Mutations at the interface of a nanobody with a DUF1801 domain-containing protein

The target is a DUF1801 domain-containing protein from Bacteroidota, and the sequence used may be a single domain of it.

Target sequence: MTVQEQISEYINSHPEPQRADLQELHRIILELIPDCKLMFIDDEKNDERPTFSHARIGYGLRFTEDMATIPREYPKIEMDASSYGITIAINELHDKTYLMRTFGEKIGKASITGLFIKFKELKDINIETLEAAIRYSYEQNS

Starting nanobody sequence: QVQLVESGGGLVQVGGSLRLSCVVSGSNFEKYAAGWYRQAPGKRREMVADILRDNLEIYAGSVKGRFTISRDNAKKTSYLQMNNVKPEDTGVYYCRLISRPSYWGQGTQVTVSS

Predicted starting complex, target first:
Amino acid sequence: MTVQEQISEYINSHPEPQRADLQELHRIILELIPDCKLMFIDDEKNDERPTFSHARIGYGLRFTEDMATIPREYPKIEMDASSYGITIAINELHDKTYLMRTFGEKIGKASITGLFIKFKELKDINIETLEAAIRYSYEQNS
Amino acid sequence: QVQLVESGGGLVQVGGSLRLSCVVSGSNFEKYAAGWYRQAPGKRREMVADILRDNLEIYAGSVKGRFTISRDNAKKTSYLQMNNVKPEDTGVYYCRLISRPSYWGQGTQVTVSS
């Protein structure tokens, strides 16, 4: 199963409105980061069947060409969903207070904790603000 | 064709002020976010400020409270007002029209002297 197929299956496993929101967010992130490598991470693969309870979509893989050690795959942006909402994680931000300080007032109906932006539904989010947060994070970590 | 022309760069003393302008031609300026970016020697280009289509202003932590981004859609111009400048603000400043692909100006040098 390709990464694209894993992502599609993951998104389609969610009920509405999360499924539609995840599809739209996936499209938006790929537009913002057109050259990104895709990754599907499922830390519970050895359960009797996948539950996707620890699964997430990764964007912007980091590969180190000349490493003394073999790093784990390392997405720059991650997205997942559960009954508690949708989470977008911004990896490798040096200052863990930056997201809240910069975007917290303007992001809409979401919570920002450290590297995480969490919300129930996309319609409650200021989409341009979310796009700016993703763009900043990707461009600072490249 | 889209062209972005920066102006207003130059030498400024620590604690001083400078205003950068970016005139955009050949596009629907008002349909895109605009930004200002900078690059110091030996460093990566970094975001300074973005202004979204609804005029929401986003700033890098290092410049918040000192710099102000604005836009005039009628003049197809974005501005960066730089106040209380510091030596670390020295670099080449680029305007950006955030589209796909983005359009960039050629840059204007800002040098902060003590």

The site is mostly helical. It includes target residues R27 and E31, a stretch from Y98 to K106, and a C-terminal stretch from N126 to N141 that mixes charged and nonpolar side chains. Numbering runs sequentially along each chain and follows no antibody scheme, and residues are the nanobody's unless assigned to the target. All structures and outcomes here reflect a prediction model's reading of the interface, and none is a laboratory measurement. Each mutant is made from, and compared with, the best design so far, called the reference.

The L52F mutation is predicted to be strongly deleterious. In the starting design, L52 of CDR2 packs against target E128 and A132, and with phenylalanine the nanobody cannot be placed reliably. A helix surface next to a small alanine may suit leucine yet leave too little room for a rigid ring.

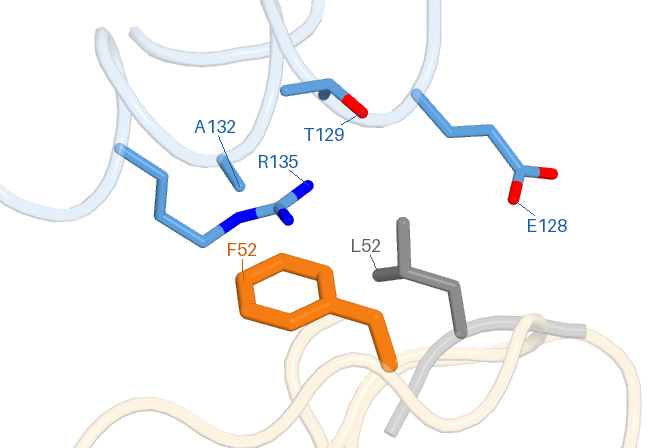
L52F is shown with target E128, T129, A132 and R135, with the old side chain in gray, the new one in orange and target residues in blue. In every panel, a dashed line is a polar contact in that particular model; the text goes by what most predictions agree on, which may be fewer bonds.

With L52I, predicted affinity falls, and the binding mode is again uncertain. Isoleucine matches leucine in size and hydrophobicity but branches nearer the backbone. Bulk alone therefore cannot explain both results at this position, and the fit against target E128 and A132 probably depends on shape.

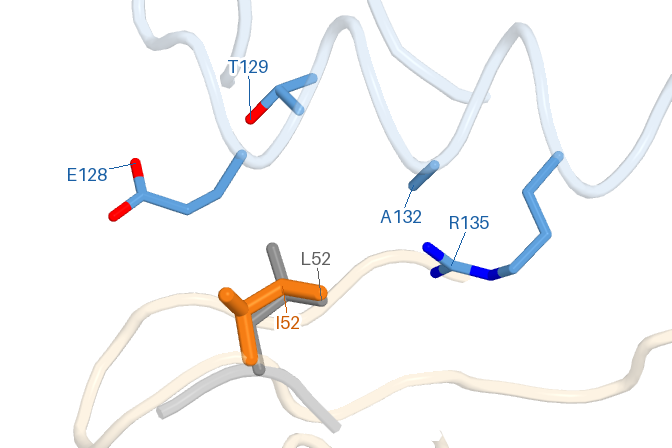
L52I is shown with target E128, T129, A132 and R135.

I58Q causes a large drop in predicted affinity. I58, in CDR2, rests against target F103, whereas the glutamine mutant finds no dependable placement. A polar amide is likely a poor substitute for hydrocarbon against an aromatic ring, since it gives up water without gaining a hydrogen-bond partner there.

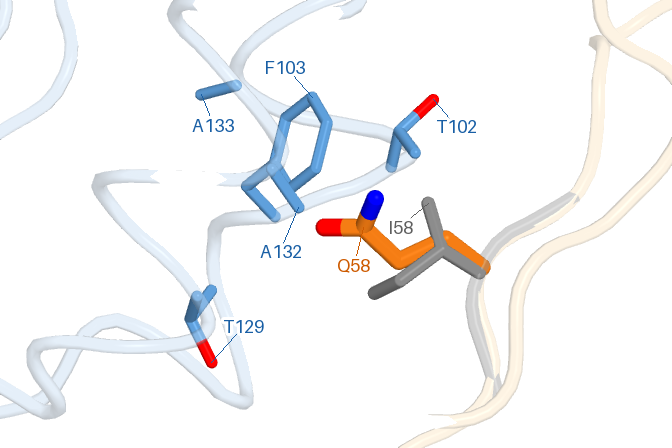
I58Q, laid onto the earlier design's pose, is shown with target T102, F103, T129, A132 and A133.

L56F is predicted to be deleterious. The CDR2 leucine lies against target K106 and T129, and no well-defined complex emerges once it is replaced. Both side chains are nonpolar, so the larger, flatter shape of phenylalanine is the more plausible cause.

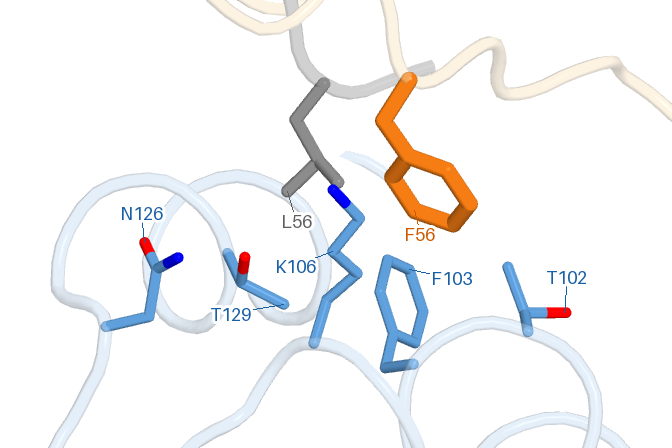
L56F is shown with target T102, F103, K106, N126 and T129.

For R53Y, predicted affinity falls sharply. R53 of CDR2 engages target E128 through a salt bridge, side-chain packing and a backbone hydrogen bond. Tyrosine could in principle keep the backbone interaction, but it cannot supply the positive charge. The mutant's placement is unresolved, so loss of the ion pair is only an inferred explanation.

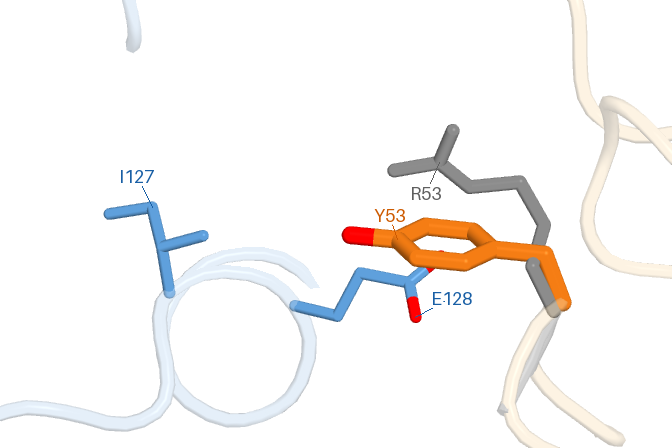
R53Y, laid onto the earlier design's pose, is shown with target I127 and E128.

The double mutant D54K/I98V has lower predicted affinity than the reference. Beforehand, D54 in CDR2 sits near the like-charged target E128, and I98 in CDR3 packs on target R135. Lysine might be expected to relieve the repulsion, while valine shortens the packing side chain. The resulting model is too uncertain to show either effect, and the loss cannot be assigned to one mutation.

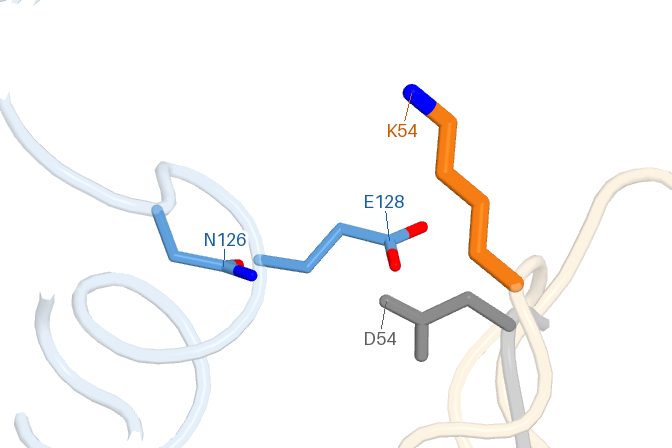
D54K is shown with target N126 and E128.

I98W/R100N is predicted to be highly deleterious. In the reference, I98 covers target R135, while R100, also in CDR3, packs on target E31 and hydrogen bonds to its backbone. The mutant, which has no reliable docked position, places a large ring at the first site and a short neutral amide at the second. Crowding, lost reach or both could be responsible.

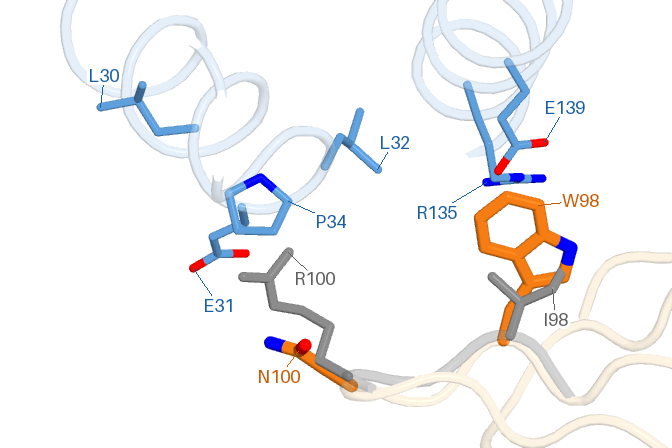
I98W/R100N, laid onto the earlier design's pose, is shown with target L30, E31, L32, P34, R135 and E139.

With S99R/P101R, predicted affinity rises, and this mutant becomes the reference. Neither CDR3 position makes a persistent contact with the target before or after the change. Elsewhere, framework R44 gains packing on target S142, and R100 packs on target I28 while approaching the like-charged target R27. Framework Y37 loses its hydrogen bond to target E139. These shifts do not clearly explain the gain. Removing the proline may let the loop settle differently, or added positive charge may suit a target that is acidic overall, and the two mutations are not tested separately.

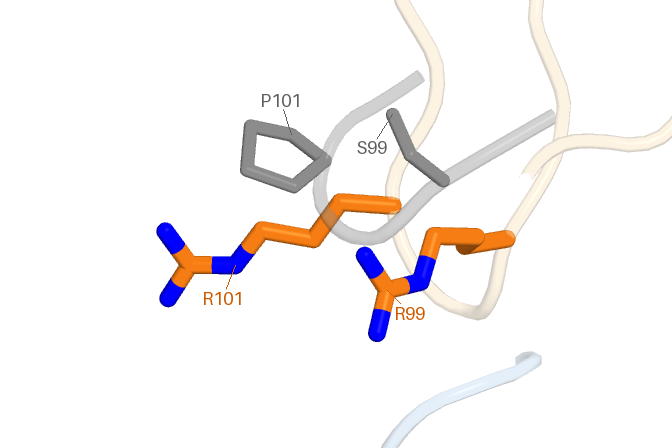
S99R/P101R is shown with the old binder laid onto the new pose, and no target residue is close enough to be drawn.

On this background, I98F lowers predicted affinity markedly. The isoleucine packing on target R135 gives way to a complex that cannot be modelled with confidence. Aromatic rings often stack well on arginine, but this position may offer space only for a compact aliphatic group.

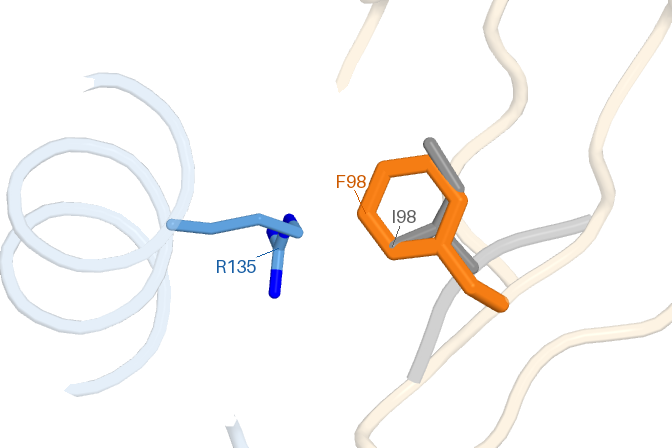
I98F is shown with target R135.

D50S is predicted to be beneficial and is carried forward into the reference. D50, in CDR2, forms a salt bridge with target R135, whereas serine has no lasting target contact. The hydrogen bond from Y37 to target E139 returns. One interpretation is that the salt bridge does not repay the cost of stripping water from a carboxylate at the interface, so that a small neutral residue is the better choice.

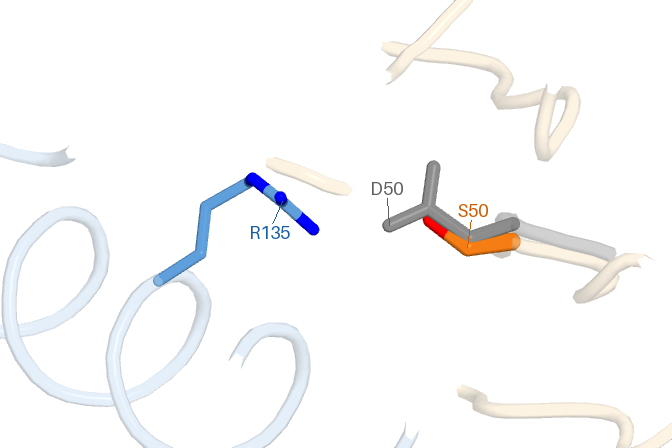
D50S is shown with target R135.

When L52I is tried on the updated reference, predicted affinity falls steeply. Leucine still packs on target E128 and A132, and isoleucine again leaves the nanobody without a settled position. Seeing a loss on both backgrounds strengthens the inference that leucine's particular branching matters.

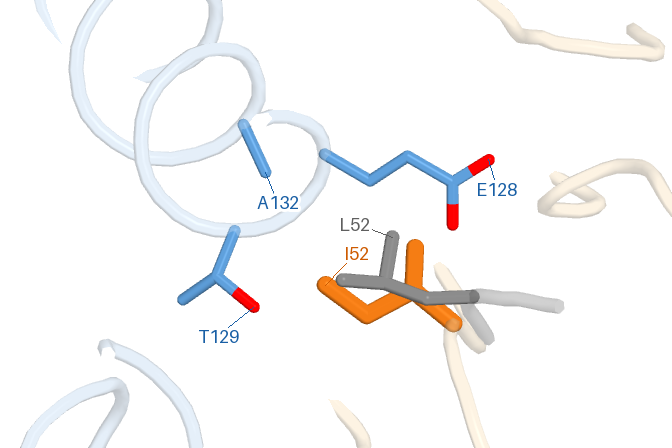
L52I is shown with target E128, T129 and A132.

I98W alone is predicted to be strongly deleterious. Tryptophan packs on target R135 as isoleucine does, and R100 even gains a backbone hydrogen bond to that residue, so the contacts do not account for the loss. Together with I98F, the result suggests that a large ring is accommodated poorly here, even when it reaches the same partner.

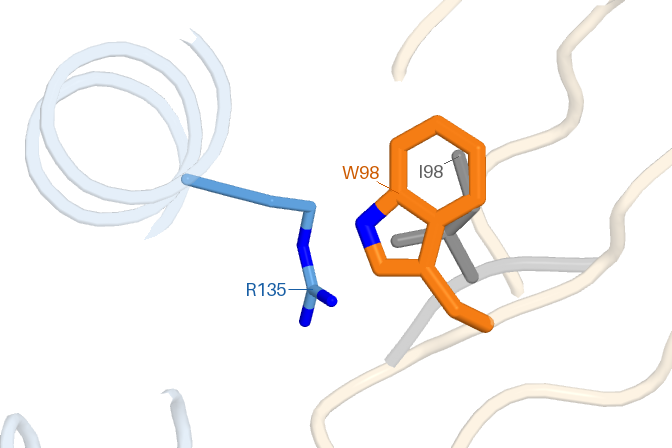
I98W is shown with target R135.

D54N raises predicted affinity and is retained in the reference. By this stage D54 has a salt bridge and a backbone hydrogen bond to target K106, as well as a hydrogen bond to target N126, but it remains close to target E128. Asparagine keeps the backbone bond, gives up the salt bridge and the target N126 contact, and hydrogen bonds to target T129. Nearby, L56 gains packing on target F103. The amide has nearly the same shape as the carboxylate and can donate hydrogen bonds, and removing the repulsion from target E128 probably outweighs the lost ion pair.

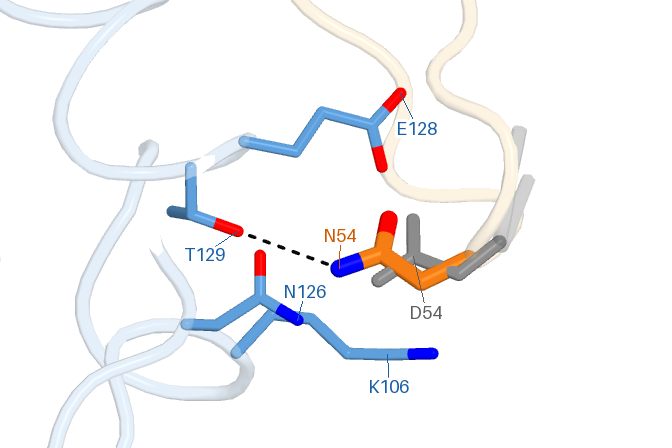
D54N is shown with target K106, N126, E128 and T129.

Predicted affinity falls with R100M. In the current reference, R100 packs on target E31 and forms a salt bridge with it, despite lying near target R27. Methionine avoids that repulsion and packs on target E31 and L32, but the salt bridge disappears, as does a hydrogen bond from R44 to the backbone of target Q140. Here the charge appears to be worth more than the added nonpolar contact.

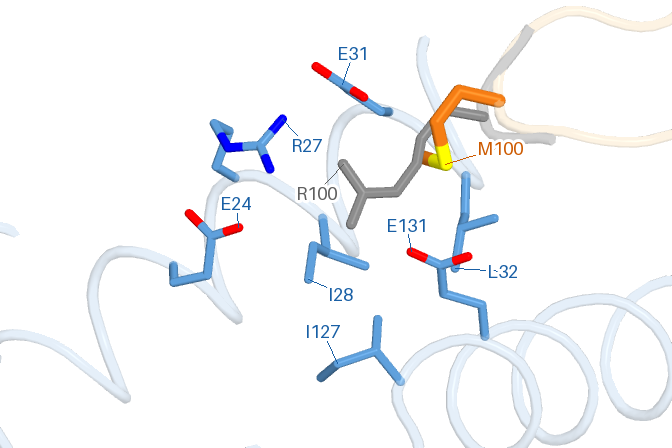
R100M is shown with target E24, R27, I28, E31, L32, I127 and E131.

N55D is predicted to be roughly neutral, and the reference is unchanged. Neither side chain at this CDR2 position touches the target consistently. This plausibly explains why a negative charge is tolerated here, although it is disfavored at the neighboring position 54.

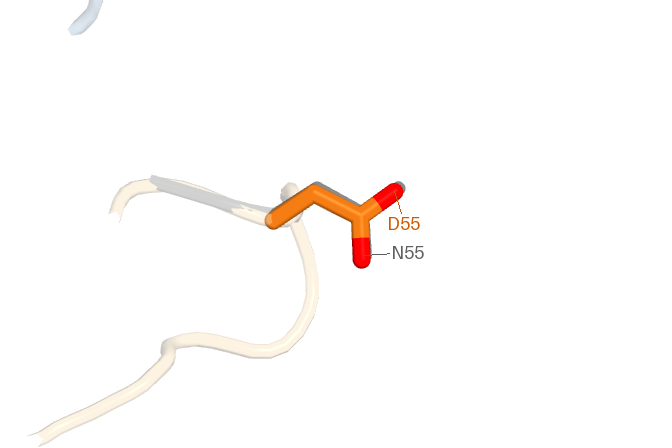
N55D is shown, with no target residue close enough to be drawn.

S50D/R100M produces a large fall in predicted affinity. Like the serine it replaces, the restored aspartate has no stable target contact, so its earlier salt bridge does not re-form. M100 packs on target E31 without the ion pair made by arginine. R44 loses its hydrogen bond to the backbone of target Q140, and Y59 loses a backbone hydrogen bond to target Y98. The loss exceeds that of R100M alone, consistent with an additional penalty for aspartate at position 50.

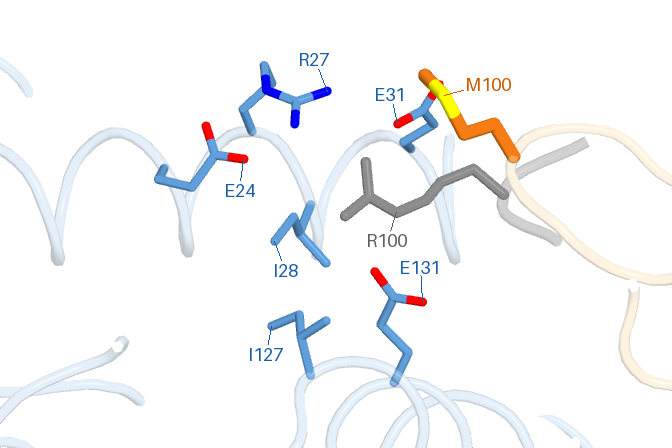
R100M in the double mutant is shown with target E24, R27, I28, E31, I127 and E131.

The best design overall is D50S/D54N/S99R/P101R. Its predicted affinity is much higher than that of the starting nanobody, although the modelled interface carries only moderate confidence.

Final nanobody sequence: QVQLVESGGGLVQVGGSLRLSCVVSGSNFEKYAAGWYRQAPGKRREMVASILRNNLEIYAGSVKGRFTISRDNAKKTSYLQMNNVKPEDTGVYYCRLIRRRSYWGQGTQVTVSS

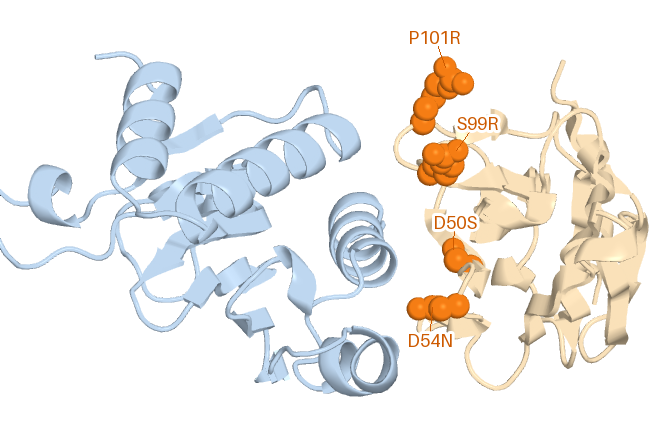
The whole final complex is shown with the target in pale blue, the binder in pale orange and the side chains that differ from the start as orange spheres.

For this target, the predictions favor closely fitting aliphatic side chains against the helices: L52 on target E128, T129 and A132, L56 on target F103 and K106, I58 on target T102 and F103, and I98 on target R135. They also favor arginines that pair with acidic residues, namely R53 with target E128 and R100 with target E31. In the final model, Y37 and R96 engage target E139, M47 packs on target Y136, and R44 hydrogen bonds to target Q140 and N141, although none of these nanobody positions is tested by mutation.

Small neutral polar residues, S50 and N54, are preferred over aspartates even where the aspartate can form a salt bridge. Arginines at 99 and 101 are favored as a pair without direct contact, and position 55 accepts asparagine or aspartate. The changes the predictions advise against are aromatic rings at 52, 56 and 98, isoleucine at 52, a polar amide at 58, and uncharged replacements for R53 and R100.